User: The target is bacterial large ribosomal subunit protein uL29.

Target sequence: MKASRLRELTAEELQRRVAELQDETFKLKLRRSTEQLPNPLRLRVLRRETARCLTELAARRKSSQAGEK

Starting minibinder sequence: SKEELRRIILRMFEEEYERLGLDILEEAKDPEEAKEAFEDMSEFLTKEYLEYFEEHGVDVEEGREEIEEIKREEKRKVKRKLREREEEEEEQ

Predicted complex (target, then binder):
């Protein structure tokens, strides 16, 4: 996902997306512990998107300390 | 067993904490943004994994203690890397 589209999301939407990405990551990692993972690139995609969302949230906290979205 | 499941989930936390932290260091524009994003990730990931312990019937308090120990070790490593980046940027 491009950074410009992340800027269109509210802080709450970014936080929800991080939670969704991590829930899927957890399910895939748990499945990996009991069987082979069919698409290992999926974990990498999820992790990179998570990092982008977290970085955007951090950038917003620096610019707006009183009322975070 | 629940003890075995707890260990599996803790290993998953440790792996994700480390790898997400590295990705944040690459993604952030400067050391301050990296520090803020890492702290947000640390807090968020902790909350998510405590919920995972609860959902899977694993002892939450024992898991919390172990998570905090992992975080303490990894935070030291990341803070050192951020200082090194800050020093390199000032020299440039």
């Amino acid at each position: 996902m491009k950074a410009s589209r992340l800027r269109e999301l509210t802080a709450e939407e970014l936080q929800r997306r991080v939670a969704e990405l991590q829930d899927e990551t957890f399910k895939l990692k748990l499945r990996r512990s009991t069987e082979q993972l069919p698409n290992p690139l999926r974990l990498r995609v999820l992790r990179r998107e998570t990092a982008r969302c977290l970085t955007e949230l951090a950038a917003r906290r620096k610019s707006s300390q009183a009322g975070e979205k | 067993s629940k003890e075995e499941l707890r260990r599996i989930i803790l290993r998953m936390f440790e792996e994700e904490y480390e790898r997400l932290g590295l990705d944040i260091l690459e993604e952030a524009k400067d050391p301050e943004e990296a520090k803020e994003a890492f702290e947000d990730m640390s807090e968020f990931l902790t909350k998510e994994y405590l919920e995972y312990f609860e959902e899977h019937g694993v002892d939450v308090e024992e898991g919390r203690e172990e998570i905090e120990e992992i975080k303490r070790e990894e935070k030291r490593k990341v803070k050192r890397k951020l200082r090194e980046r800050e020093e390199e940027e000032e020299e440039q």

Expert: All structures and binding outcomes here are computational predictions, not measurements.

User: What do the binder changes E15->I, E26->W and D30->E do?

Expert: This variant underperforms badly in silico. In the starting template, E15 forms salt bridges with target K29 and R32, D30 pairs with target K62, and E26 grazes target R48. Losing charge pairing may hurt, but the variant cannot be placed reliably, so its contacts are unknown.

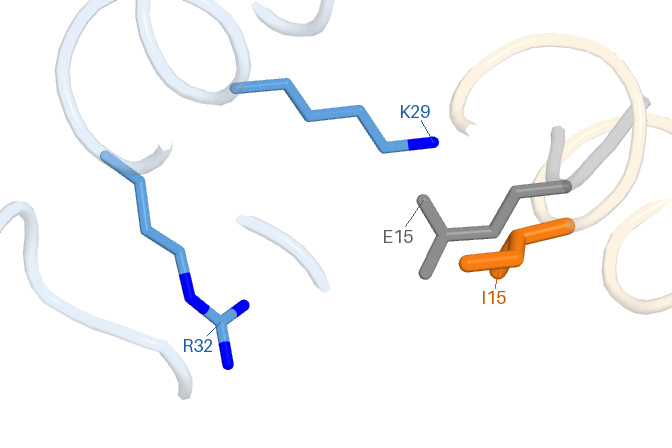
E15->I beside target K29 and R32, with the old side chain gray, the new one orange and target residues blue. Here and below, any dashes link polar atoms that lie close in one sampled model; some don't hold up in repeat predictions, and the text doesn't count them.

User: How about R19->N, L20->N and A28->L?

Expert: Together they are predicted to be very harmful. The template's R19 lies against target R47, L20 rests on target R47, T50 and A51, and A28 brushes target T55. No dependable pose emerges, though polar asparagine plausibly suits leucine's nonpolar site poorly.

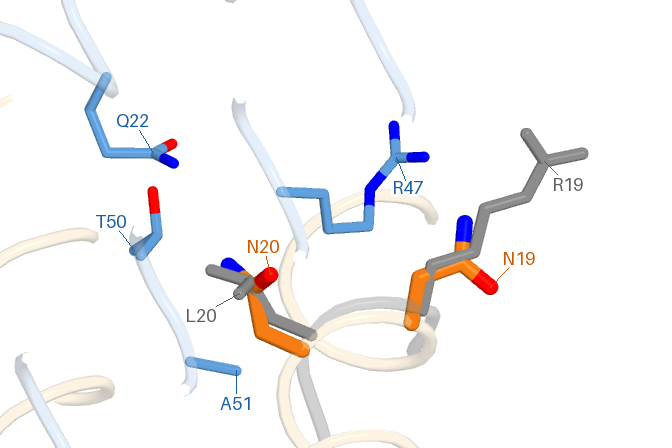
L20->N and R19->N, overlaid on the template's pose, near target Q22, R47, T50 and A51.

User: And E26->L, L45->T and H56->I?

Expert: The variant underperforms in silico. T45 hydrogen-bonds to target Q22 where leucine packed, while binder E16 and F44 lose touch with that glutamine. I56 gives up histidine's contact with target F26, and L26 has no steady partner. The new bond apparently fails to repay the lost packing.

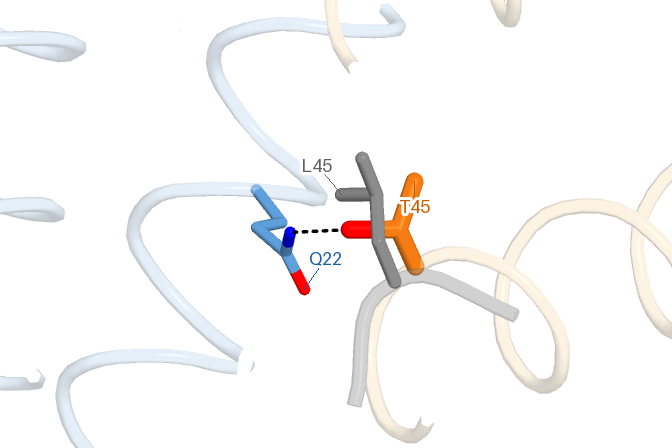
L45->T beside target Q22.

User: What happens with A28->Y, D40->F and H56->L?

Expert: These are predicted to do considerable harm. They remove the acid that pairs with target R61, replace the histidine on target F26 and add bulk near target T55. Any of them could be responsible, and there is no trustworthy pose to inspect.

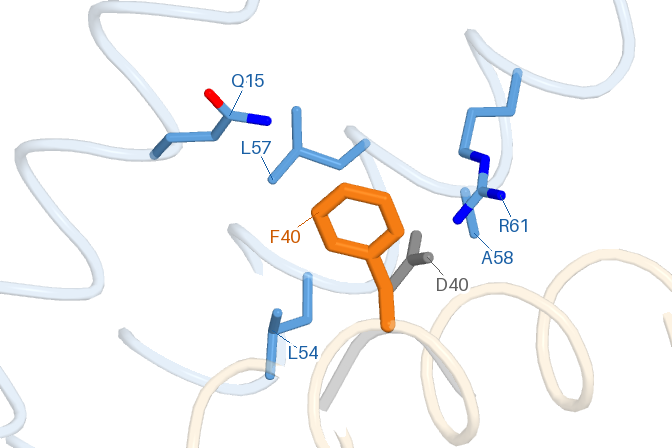
D40->F, overlaid on the template's pose, near target Q15, L54, L57, A58 and R61.

User: What about K2->R, M12->I and E16->T?

Expert: This variant outperforms the template in silico and replaces it. I12 keeps methionine's packing on target F26, K29 and L30, without the backbone hydrogen bond to K29. T16 hydrogen-bonds to target K29, giving up glutamate's salt bridges to K29 and R47 and its contact with Q22. Binder D23 gains a salt bridge to target R47, while position 2 stays off the interface. The more compact side chains may fit better, but no change is isolated.

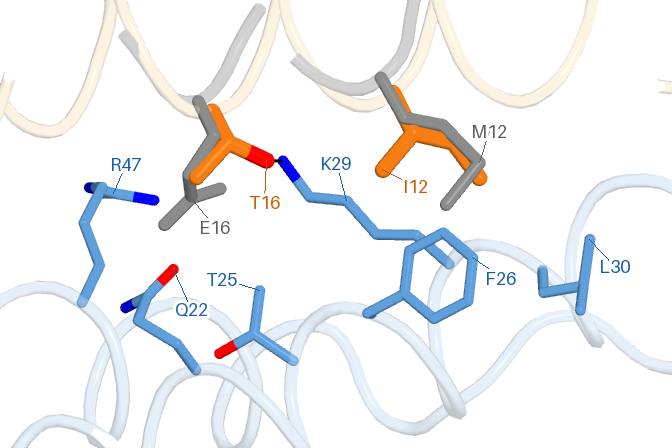
M12->I and E16->T among target Q22, T25, F26, K29, L30 and R47.

User: How do E15->D, E26->D and F44->Y fare?

Expert: They are predicted to be harmful. D15 keeps the salt bridge to target K29 but loses R32, and D26 loses the bridge that E26 makes to target R48 in this template, suggesting aspartate is too short. Y44 leaves target A19 and Q22, hydrogen-bonding to Q15 and packing against Q15, V18 and L54.

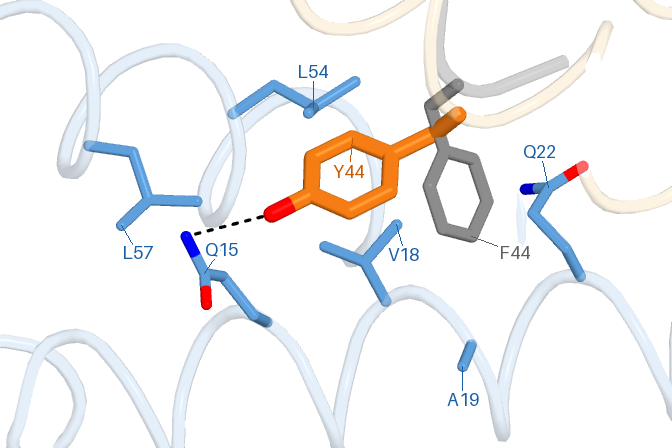
F44->Y among target Q15, V18, A19, Q22, L54 and L57.

User: Suppose the changes are I24->F, E27->D and E32->M?

Expert: In silico, that variant underperforms by a wide margin. D27 loses glutamate's salt bridges to target R48 and R52, along with its packing. F24 adds target L54 to its A51 contact, but binder L20 leaves target A51 and binder F44 leaves target Q22, perhaps because the larger ring shifts the helices. M32 loses a glancing contact with target K62.

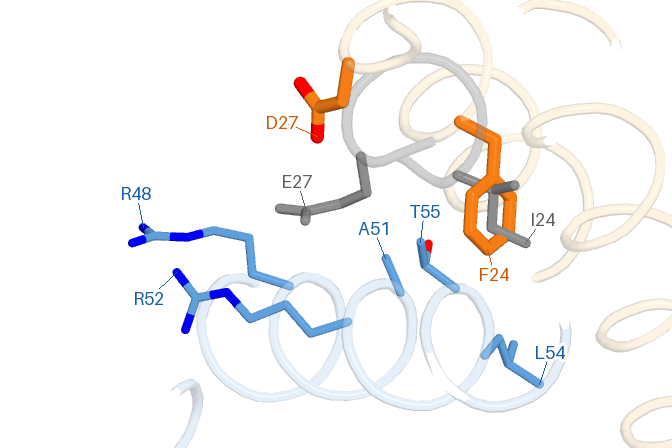
I24->F and E27->D near target R48, A51, R52, L54 and T55.

User: What comes of E15->D, R19->Q and L45->I?

Expert: The combination is predicted to be harmful, and the contacts do not clearly explain why. Here D15 retains the bridges to target K29 and R32, Q19 stays on target R47 while adding a hydrogen bond to K29, and I45 still meets target Q22. One possible cost is that binder F44 again loses target Q22.

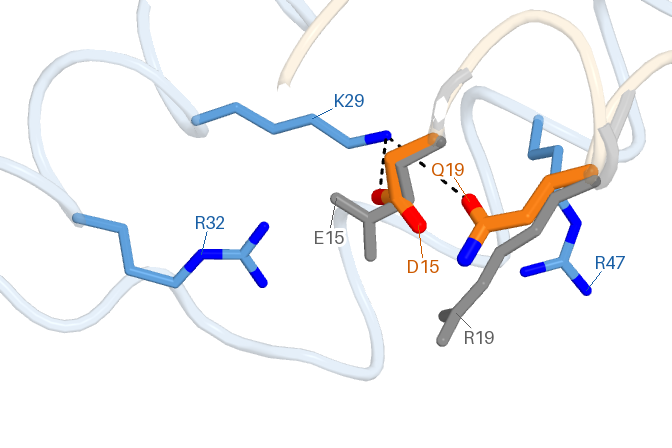
E15->D and R19->Q beside target K29, R32 and R47.

User: And I12->V, R19->Y and E33->M?

Expert: This set underperforms in silico. V12 holds target F26 and K29 but no longer reaches L30. Y19 stays against target R47, and M33 against target T55 and A59, like their predecessors. Valine's smaller size is therefore a plausible cause.

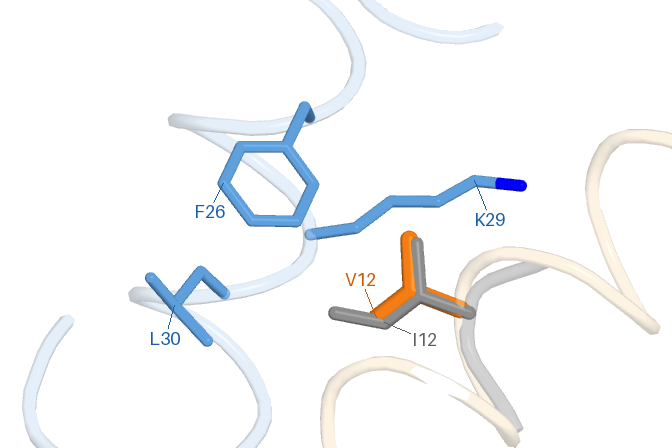
I12->V beside target F26, K29 and L30.

User: What is the effect of I8->Y, I9->Y and E15->Q?

Expert: It is predicted to be strongly harmful. The template's I9 sits on target F26, and I8 skims target L30 and S33. Tyrosines may crowd this patch, and neutral Q15 cannot form salt bridges with target K29 and R32. Without a reliable pose, the cause remains uncertain.

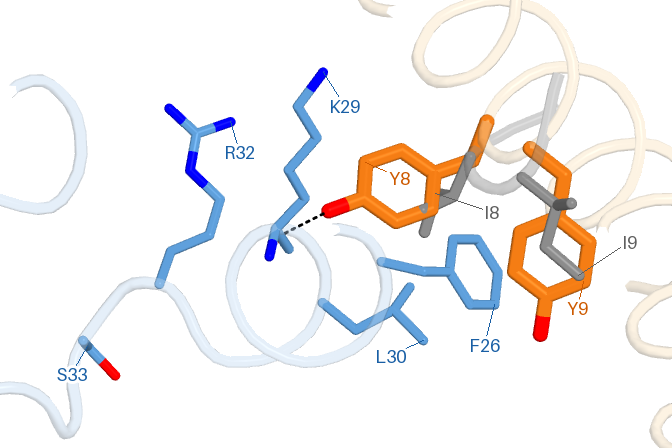
I8->Y and I9->Y near target F26, K29, L30, R32 and S33.

User: How about I8->T, R19->E and Y52->H?

Expert: These are predicted to be helpful, and the variant becomes the template. R19 puts a positive charge beside target R47, whereas E19 keeps that packing and forms a salt bridge with target K29. Replacing repulsion with attraction probably contributes, though it is not tested alone. T8 still only skims target L30 and S33, and H52 stays on target F26 without tyrosine's hydrogen bond to target D23.

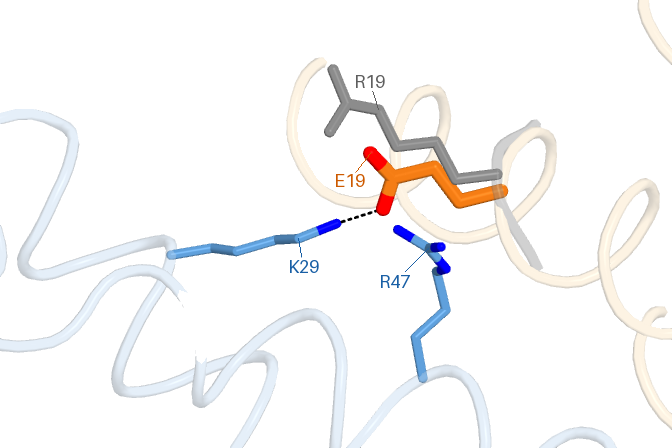
R19->E beside target K29 and R47.

User: What do D23->E, E27->L and L45->V do?

Expert: They are predicted to be harmless but bring no clear gain, so the template stays. E23 extends its charge pairing from target R47 to R48, while binder E26 loses that arginine. L27 gives up the bridge to target R52 but packs against A51 and R52, and V45 hardly reaches target Q22. Gains and losses may cancel.

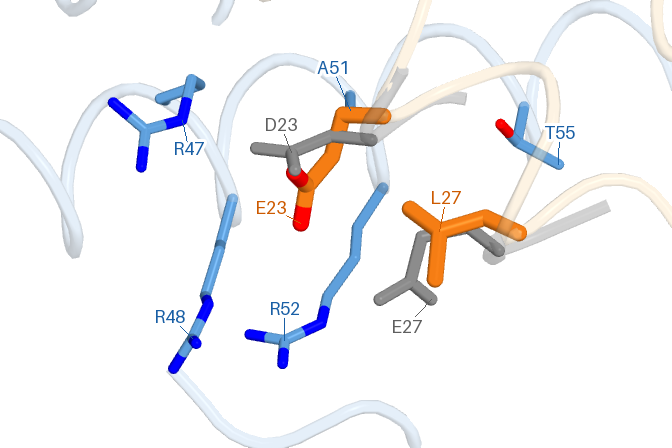
E27->L and D23->E near target R47, R48, A51, R52 and T55.

User: And E27->A, F44->Y and L45->A?

Expert: That variant underperforms the template in silico. A27 loses target R52 and only grazes T55, while A45 retains little contact with target Q22. Y44 again abandons target A19 and Q22 for Q15 and L54. New contacts from binder E36 and E48 seem insufficient to offset the thinner packing.

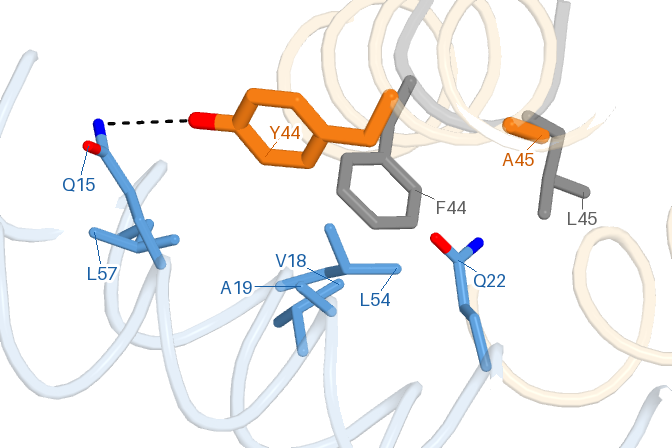
F44->Y and L45->A among target Q15, V18, A19, Q22, L54 and L57.

User: What about D23->Q, D30->T and H56->A?

Expert: The variant roughly matches the template in silico and is not carried forward. Q23 trades the salt bridge to target R47 for broader packing on R47, R48 and A51. T30 loses the bridge to target K62, and A56 leaves target F26. Binder E19 now pairs with target R47, which may compensate.

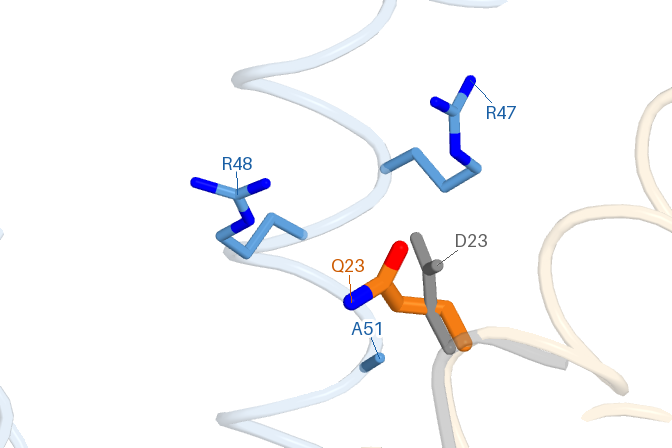
D23->Q beside target R47, R48 and A51.

User: How do E27->I, P31->A and E65->R fare?

Expert: The variant outperforms in silico, so all three enter the template. I27 gives up glutamate's salt bridge and packing with target R52, keeps T55 and adds A51. A branched hydrocarbon plausibly suits the methyl groups of target A51 and T55. Binder positions 31 and 65 make no steady target contact before or after, but could act indirectly.

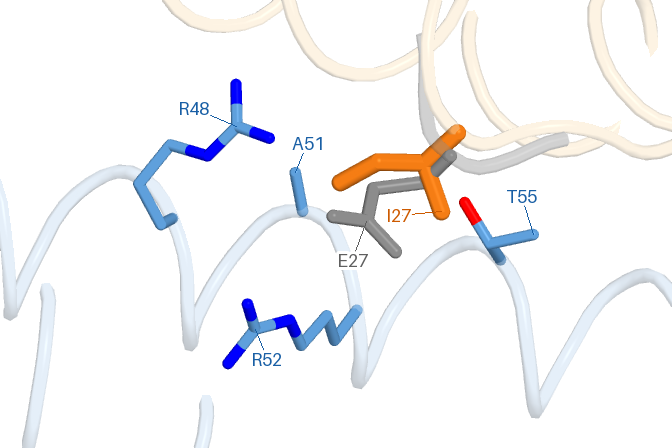
E27->I near target R48, A51, R52 and T55.

User: What happens with E33->K, L45->V and H56->E?

Expert: They are predicted to be very harmful. K33 keeps little of glutamate's packing on target T55 and A59, and binder D30 loses its bridge to target K62, possibly because the lysines repel. V45 scarcely meets target Q22, binder F44 loses it, and E56 leaves target F26. L45->V also appears in a harmless variant, so it is unlikely to explain this alone.

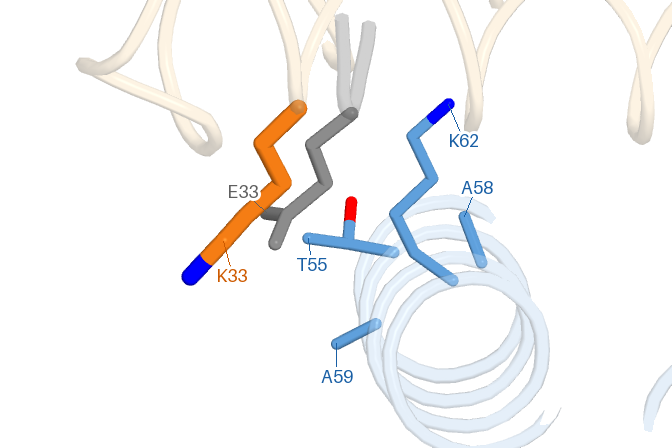
E33->K near target T55, A58, A59 and K62.

User: Which design is best overall, and what does this target want?

Expert: The best carries K2->R, I8->T, M12->I, E16->T, R19->E, E27->I, P31->A, Y52->H and E65->R. It far outperforms the start in silico, with a confidently predicted interface.

Final sequence: SREELRRTILRIFEETYEELGLDILEIAKDAEEAKEAFEDMSEFLTKEYLEHFEEHGVDVEEGRREIEEIKREEKRKVKRKLREREEEEEEQ

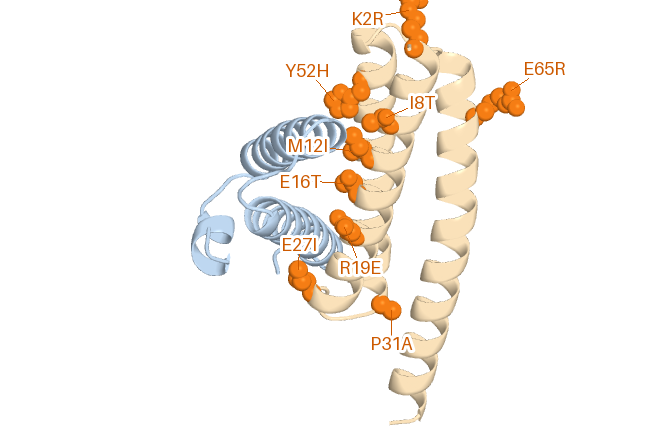
The final complex, with the target pale blue, the binder pale orange and side chains that differ from the start as orange spheres.

Because changes come in groups, lessons about single positions are inferences. The predictions favor acids facing the target's basic residues: binder E15 and E19 at target K29, with E15 also reaching R32, binder D23 and E26 at target R47 and R48, and binder D40 at target R61. Binder D30 pairs with target K62, though it and binder D23 appear replaceable.

They also favor closely fitting nonpolar and aromatic side chains. Binder I9, I12, Y49, H52 and H56 gather around target F26, with I12 reaching target L30. Binder L20, I24, I27 and M41 cover target T50, A51, L54 and T55. Binder F44 spans target V18, A19 and Q22, and every variant seen to lose its Q22 contact underperforms in silico.

The predictions argue against combinations that shorten glutamates to aspartate, shrink I12, make L20 polar, put tyrosine at 44 or lysine at 33, or introduce large aromatics at binder positions 8, 9, 24, 26, 28 or 40.